# Side-chain replacements in a minibinder against a Rhodothermales sporulation protein

The site on this sporulation protein from a Rhodothermales bacterium mixes aliphatic side chains, charged groups and exposed backbone across strands and loops. A binder must cover the nonpolar surface without depriving nearby polar groups of partners. The starting design is a 64-residue minibinder with two helices joined by a loop.

Target sequence: MGFLDKLKAAAAVITGSSADVTLSPGPLVRGVPMPIDVKAVIGPKDVMCAGVYLKVAGLEEVEVPATAIRAGQVGGPVHAQSNTFEMTRPVAEAQVLQAGRAYEWTVEITLPLEVPPLYEGPMARHRIRAMAGIDCTGNDPDSGWVDLRPA

Starting binder sequence: QEEEEEEEEAARKAREKWRKELAKKLMEKLRERRKEDGGLDDEDIVEIAQEVLKEIEEHRKAAQ

Structure prediction before any mutation:
Amino acid sequence: MGFLDKLKAAAAVITGSSADVTLSPGPLVRGVPMPIDVKAVIGPKDVMCAGVYLKVAGLEEVEVPATAIRAGQVGGPVHAQSNTFEMTRPVAEAQVLQAGRAYEWTVEITLPLEVPPLYEGPMARHRIRAMAGIDCTGNDPDSGWVDLRPA
Amino acid sequence: QEEEEEEEEAARKAREKWRKELAKKLMEKLRERRKEDGGLDDEDIVEIAQEVLKEIEEHRKAAQ
Repeated sequence: MGFLDKLKAAAAVITGSSADVTLSPGPLVRGVPMPIDVKAVIGPKDVMCAGVYLKVAGLEEVEVPATAIRAGQVGGPVHAQSNTFEMTRPVAEAQVLQAGRAYEWTVEITLPLEVPPLYEGPMARHRIRAMAGIDCTGNDPDSGWVDLRPA
Repeated sequence: QEEEEEEEEAARKAREKWRKELAKKLMEKLRERRKEDGGLDDEDIVEIAQEVLKEIEEHRKAAQ
């Protein structure tokens, strides 16, 4: 018990506020290059950046209402999800990001055709989302996950 | 009293295991069906869910 709590506590040093990271993705078409703009505004201290990265991932979710399936043994609606893919791309190399400065990068990504298309229906959807982060000591500052929109 | 609590906990764990199995199989079949047809509508999703529920029930009965 105690050792697991101690591992969790060790991660509390930095909240990811050393920089404010944002994404501005272009429209998504599978198999077509999509530009994504990454912006970082550095806080009051320099950031020793080992690299700036972009992650892209797909999430497929399903919810079937209990009334549609007569699921007596289930006792409610059926919920399920799975990750459909994940990829990581470099955005910038190792460098010192200077306190108080703003940085911008543009990276192009092309999703493989085998990635399932975006869809959204009453019972199921497939979302594709991206996140940019700065690899540094402590918690990486990042943009959070941003949904990609179809063209 | 202890016996009832053990039975309730066992039932809860069985339902949780059952729900996890259902979710896993549902996503597997949904992925397979999508590749074959190129698209899914609500009727397809309901059919897949019903197929998975039936398979799990048959497996549970066979294990008894």

All structures and binding outcomes here are computed, not measured. Each variant is compared with the parent sequence, the best design up to that point. Replacements are always in the binder, and the residues they contact belong to the target.

## Met27→Ala

Met27, in the first helix, lies across target Glu60, Val62, Ala80, Gln81 and Ser82. The bottom line on Met27→Ala is poorer predicted binding, and the parent is kept. The variant cannot be placed reliably on the target. A methyl group probably cannot span the strand surface that methionine covers.

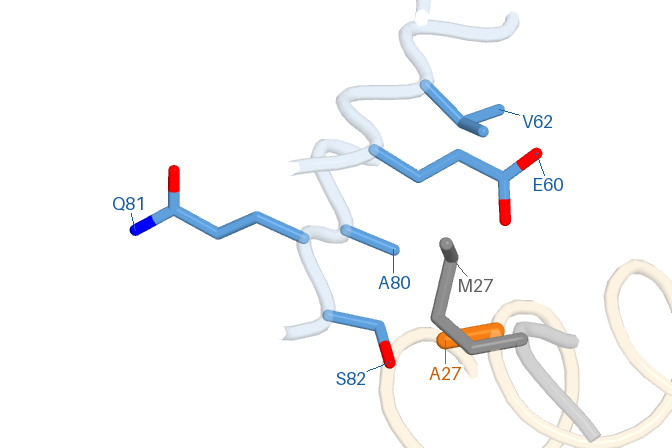
Met27→Ala near Glu60, Val62 and Ala80, with the old side chain gray, the new one orange and target residues blue. Each close-up shows one of several predicted models, with close polar atoms joined by dashes; the text follows the consensus of the predictions, so the two can differ.

## Arg34→Lys and Arg60→Tyr

Loop residue Arg34 forms a salt bridge with target Glu60 and rests against Pro116, while binder Arg60, in the second helix, has no persistent partner. With both replaced, modelled binding is diminished, and neither is retained. Lys34 keeps the salt bridge but loses Pro116, Tyr60 stays off the target, and binder Arg31 gains a hydrogen bond to the Asn83 backbone. Arginine's broad end may matter beyond its charge, although neither replacement is tested alone.

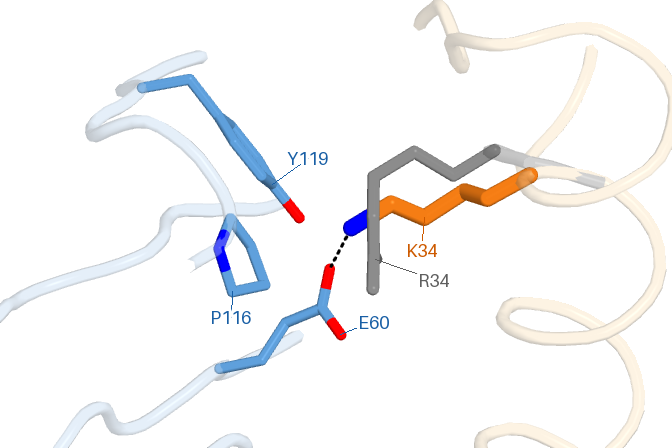
Arg34→Lys with target Glu60, Pro116 and Tyr119.

## Leu26→Tyr

Leu26, in the first helix, grazes target Val62, Val78 and Ala80. Leu26→Tyr is predicted to be strongly detrimental to binding and is discarded. No dependable bound arrangement emerges. The rigid ring and its hydroxyl may be too large and polar for this aliphatic patch.

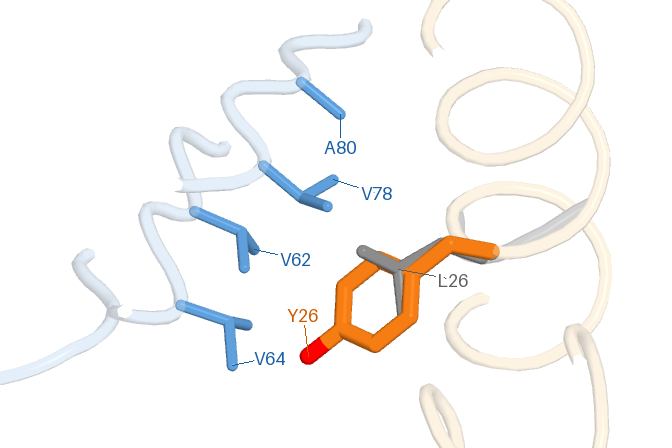
Leu26→Tyr with target Val62, Val64, Val78 and Ala80.

## Leu30→Val

Leu30, late in the first helix, sits against target Val62. The net result of Leu30→Val is improved predicted binding, and this variant becomes the parent sequence. Val30 only brushes Glu60, Val62 and Tyr119, but binder Ile45 gains contact with Ala124. A shorter side chain may let the helices settle more closely onto the target.

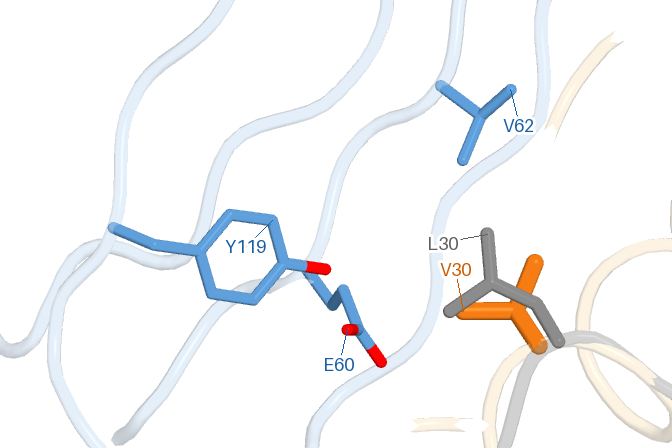
Leu30→Val with target Glu60, Val62 and Tyr119.

## Val30→Arg

Val30 lies lightly against target Glu60, Val62 and Tyr119. With Val30→Arg, computed binding is greatly diminished, so valine stays. The variant has no reliable placement on the target. Despite the nearby glutamate, a long, charged side chain probably does not fit where a compact nonpolar one does.

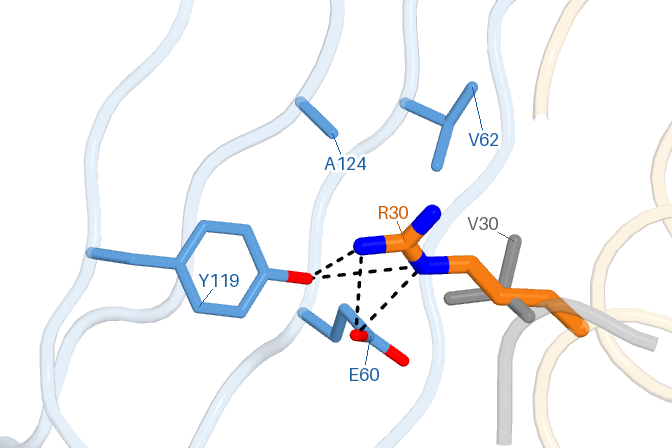
Val30→Arg with target Glu60, Val62, Tyr119 and Ala124.

## Ala23→Lys and Ile45→Val

Ala23, in the first helix, touches target Ala80, and Ile45, in the second, meets Val62, Met123 and Ala124. The pair is expected to benefit binding, and both replacements are carried forward. Lys23 lies along Val78 and Ala80 and hydrogen-bonds to the His79 backbone. Val45 keeps Met123, and binder Val30 now sits firmly against Val62. Lysine's hydrocarbon stem and polar tip plausibly suit this strand, but the gain cannot be assigned to either replacement.

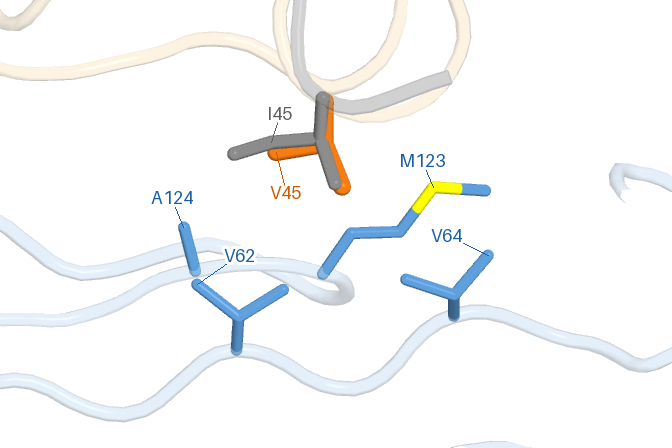
Ile45→Val with target Val62, Val64, Met123 and Ala124.

## Leu53→Ala

Leu53, in the second helix, rests on target Ile69. Leu53→Ala leaves predicted binding essentially unaffected, and the parent stands. Ala53 scarcely reaches Ile69, while binder Arg19 and Gln50 gain hydrogen bonds to the backbones of Gly76 and Ala68, respectively. These may offset the lost packing, or leucine may contribute little here.

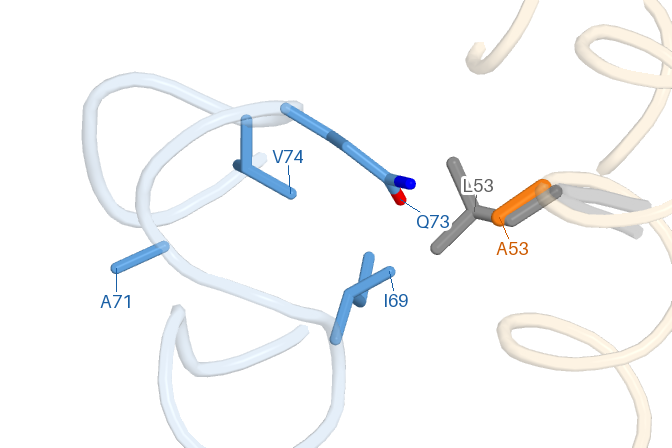
Leu53→Ala with target Ile69, Ala71, Gln73 and Val74.

## Arg19→Ala and Ala49→Arg

Arg19, in the first helix, hydrogen-bonds to the backbone of target Val74 and Pro77, and Ala49, in the second, sits against Val64. In this variant, modelled binding is sharply diminished, and both replacements are dropped.

Ala19 has no lasting contact. Arg49 reaches Val64 and Ala68, and binder Leu40 gains Tyr119, but binder Val46 loses Ala68 and Met123, and Asp42 loses its hydrogen bond to the Met123 backbone. Removing the loop anchor, crowding the second helix, or both could be responsible.

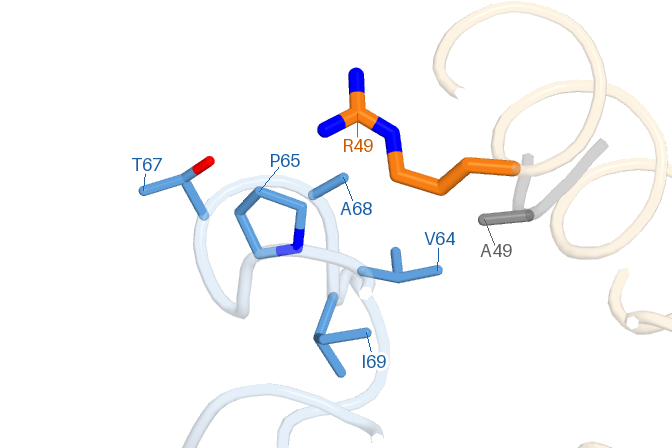
Ala49→Arg with target Val64, Ala68 and Ile69.

## Lys35→Arg and Val45→Ala

Loop residue Lys35 skims target Pro117, and Val45 contacts Met123. Relative to the parent sequence, the pair is predicted to be neutral for binding, and it is not adopted. Arg35 remains peripheral, and Ala45 only grazes Val62, Val64 and Met123. Binder Leu26 gains Val78 and Leu40 gains Tyr119, whereas Trp18 and Arg19 lose contacts with Val74, and Met27 loses Val62. The gains and losses appear to cancel.

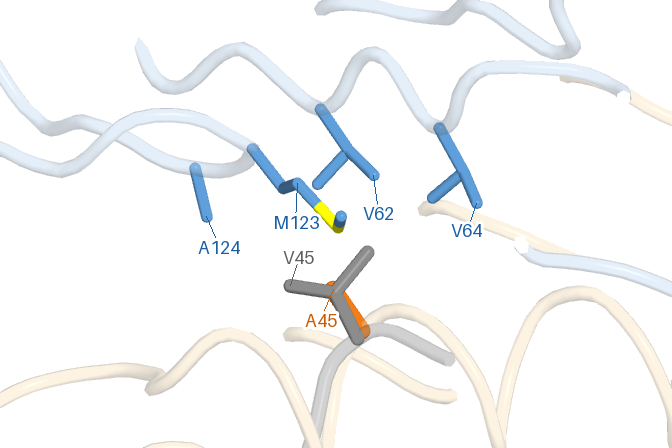
Val45→Ala with target Val62, Val64, Met123 and Ala124.

## Trp18→Asn and Leu53→Phe

Trp18, in the first helix, leans on target Val74, and Leu53 on Ile69. The overall result is little change in computed binding, so the parent is kept. Asn18 makes only glancing contact with Gln73 and Val74, while Phe53 trades Ile69 for Arg70 and Gln73. Either both positions are tolerant or one replacement compensates for the other.

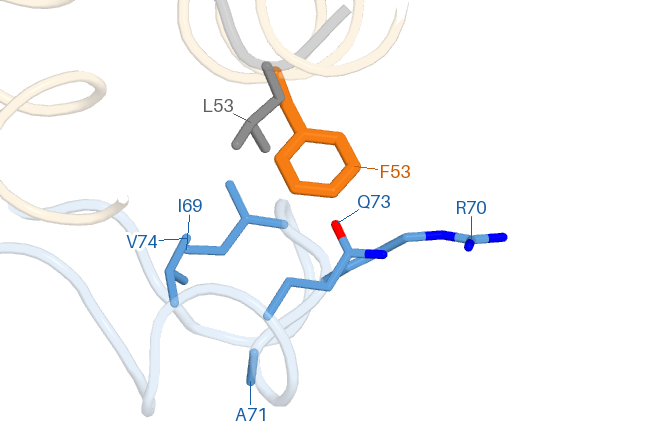
Leu53→Phe with target Ile69, Arg70 and Gln73.

## Asp42→Trp

Asp42, early in the second helix, contacts target Pro122 and Met123 and hydrogen-bonds to the Met123 backbone. With Asp42→Trp, predicted binding is reduced, and aspartate stays. Trp42 retains only the packing against Met123. The indole probably cannot reproduce the fit of a short polar group beside this loop.

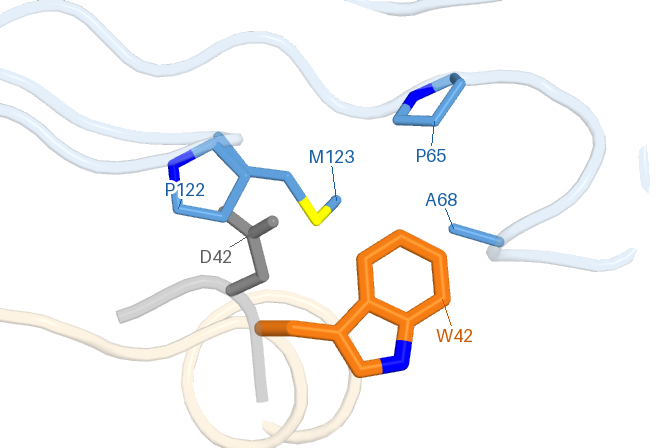
Asp42→Trp with target Pro122 and Met123.

## Leu22→Asn

Leu22, in the first helix, covers target Val78. Leu22→Asn is expected to be highly detrimental to binding and is set aside. Asn22 finds no stable partner. Binder Arg34 gains Tyr119, but Trp18 and Arg19 lose contacts with Val74, and Val30 loses Val62. Nonpolar packing at position 22 apparently helps seat much of the helix.

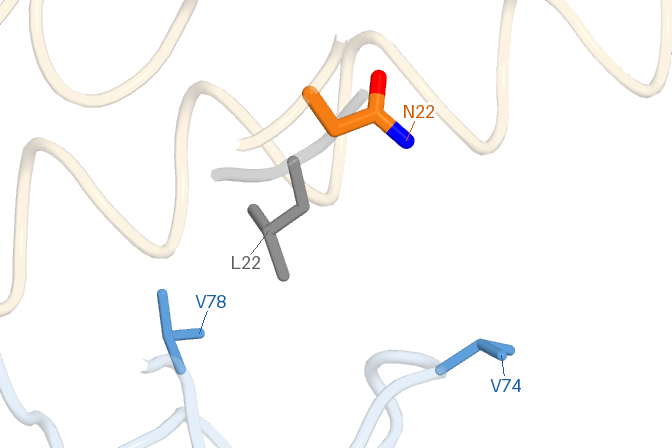
Leu22→Asn with target Val74 and Val78.

## Leu22→Phe and Leu53→Met

Leu22 and Leu53 contact target Val78 and Ile69, respectively. On balance, replacing both improves predicted binding, and this variant becomes the parent sequence. Phe22 bridges Ile69 and Val78, and Met53 lies along Ile69 and Arg70. Binder Arg15 gains contact with Val74, and Arg19 a hydrogen bond to the Gly76 backbone. The two side chains probably cover the surface around Ile69 more fully, though their separate contributions are unknown.

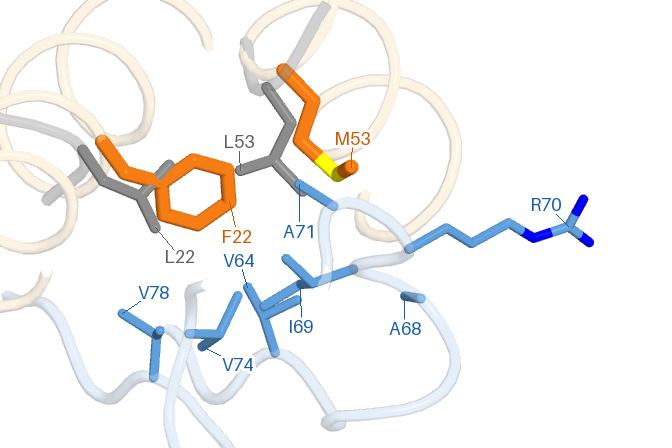
Leu22→Phe and Leu53→Met with target Ile69, Arg70 and Val78.

## Lys23→Asp and Asp42→Ala

Lys23 lies along target Val78 and Ala80, and Asp42 against Pro122 and Met123; they hydrogen-bond to the backbones of His79 and Met123, respectively. In this variant, computed binding is diminished, and the parent stands. Asp23 reaches only Ala80, and Ala42 keeps its packing, but both hydrogen bonds disappear. Binder Arg15 loses Gln73 and Val74, and Arg19 loses its packing against Val74. The missing backbone bonds are a plausible cause, without singling out either replacement.

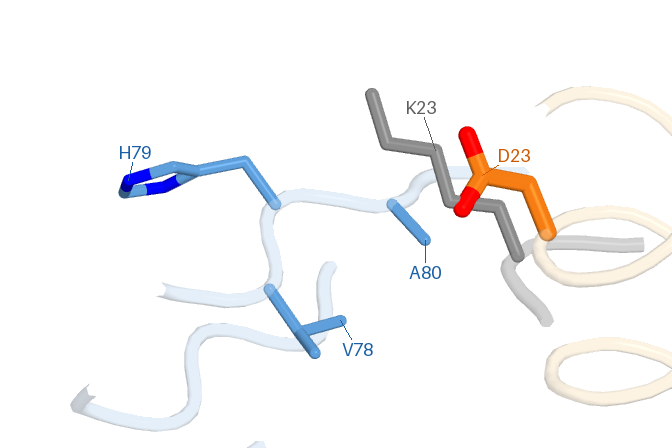
Lys23→Asp with target Val78, His79 and Ala80.

## Leu40→Val and Asp42→Asn

Loop residue Leu40 brushes target Tyr119 and Ala124, while Asp42 contacts Pro122 and bonds to the Met123 backbone. The pair is predicted to be neutral for binding and is not carried forward. Val40 sits more firmly against Tyr119 and Ala124, and Asn42 preserves the aspartate's contacts. Binder Arg34 gains Tyr119, and Arg19 loses its bond to Gly76. Shape and hydrogen bonding may therefore matter more than charge at position 42.

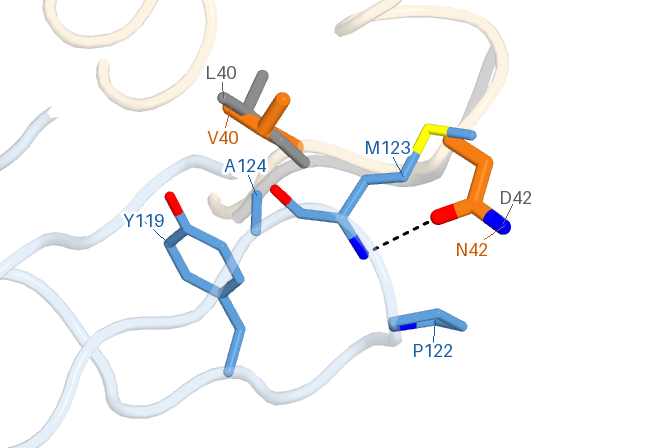
Leu40→Val and Asp42→Asn with target Tyr119, Pro122, Met123 and Ala124.

## Phe22→Glu

Phe22 spans target Ile69 and Val78. Phe22→Glu gives much poorer predicted binding, so phenylalanine stays. Glu22 hardly reaches Val78, binder Arg15 loses Gln73 and Val74, and Trp18 loses Val74. As with asparagine, a polar group seems unable to hold the helix against this hydrophobic patch.

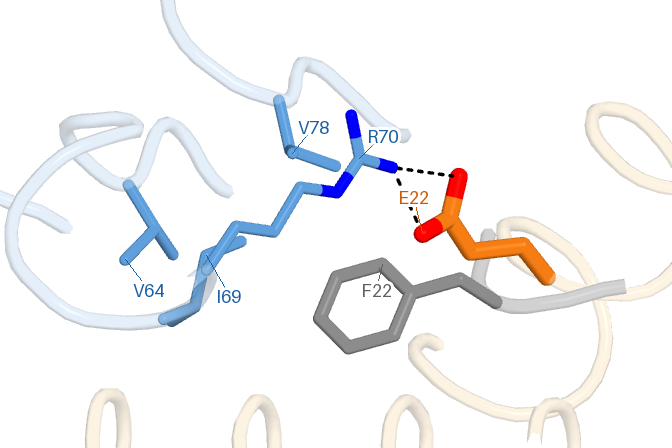
Phe22→Glu with target Val64, Ile69, Arg70 and Val78.

## Gln50→Glu and Lys54→Asn

In the second helix, Gln50 grazes target Ala68, and Lys54 has no consistent partner. With both replaced, modelled binding is essentially preserved, and the parent is kept. Glu50 forms a salt bridge with Arg70 and Asn54 hydrogen-bonds to it, while binder Met27 loses Ser82. The new polar pairs may barely repay the cost of displacing water.

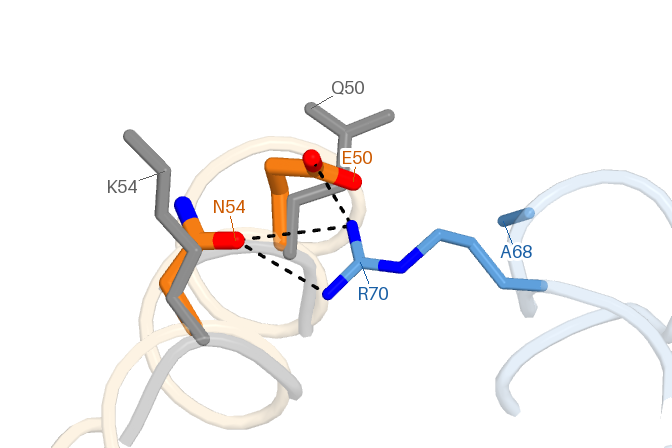
Gln50→Glu and Lys54→Asn with target Ala68 and Arg70.

## Final design and requirements of the site

The best design overall carries Leu22→Phe, Ala23→Lys, Leu30→Val, Ile45→Val and Leu53→Met. Its interface is modelled with confidence, and its predicted binding is far better than that of the starting design.

Final binder sequence: QEEEEEEEEAARKAREKWRKEFKKKLMEKVRERRKEDGGLDDEDVVEIAQEVMKEIEEHRKAAQ

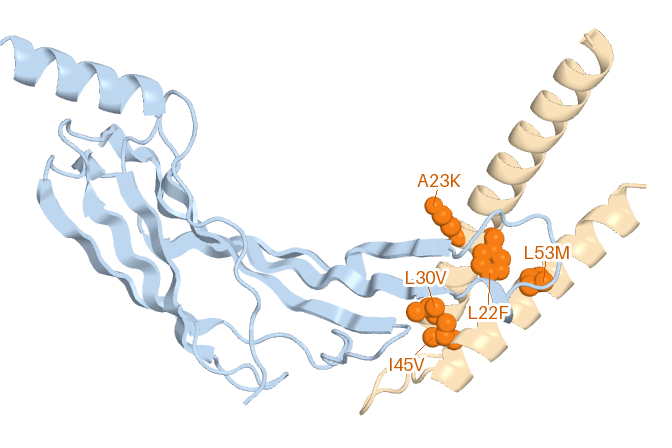
The final complex, with the target pale blue, the binder pale orange and side chains that differ from the start as orange spheres.

The predictions favor a hydrophobic face on the first helix, with side chains sized to their positions. Binder position 22 calls for a large nonpolar group over target Ile69 and Val78, position 26 for leucine rather than tyrosine, position 27 for methionine's reach across the strands, and position 30 for a compact valine beside Val62. On the second helix, Val45, Val46 and Ala49 cover target Val62, Val64, Ala68 and Met123, while position 53 appears more tolerant.

Around this core, the favored designs keep binder Arg19, Lys23 and a short polar residue at position 42 bonded to the target backbone, and Arg34 paired with target Glu60. Much of the evidence for these comes from paired replacements.

The predictions argue against polar groups at position 22, truncation at 27, bulky side chains at 26, 30 and 42 and, less certainly, arginine at 49. Added polar contacts with target Arg70 bring no clear predicted gain.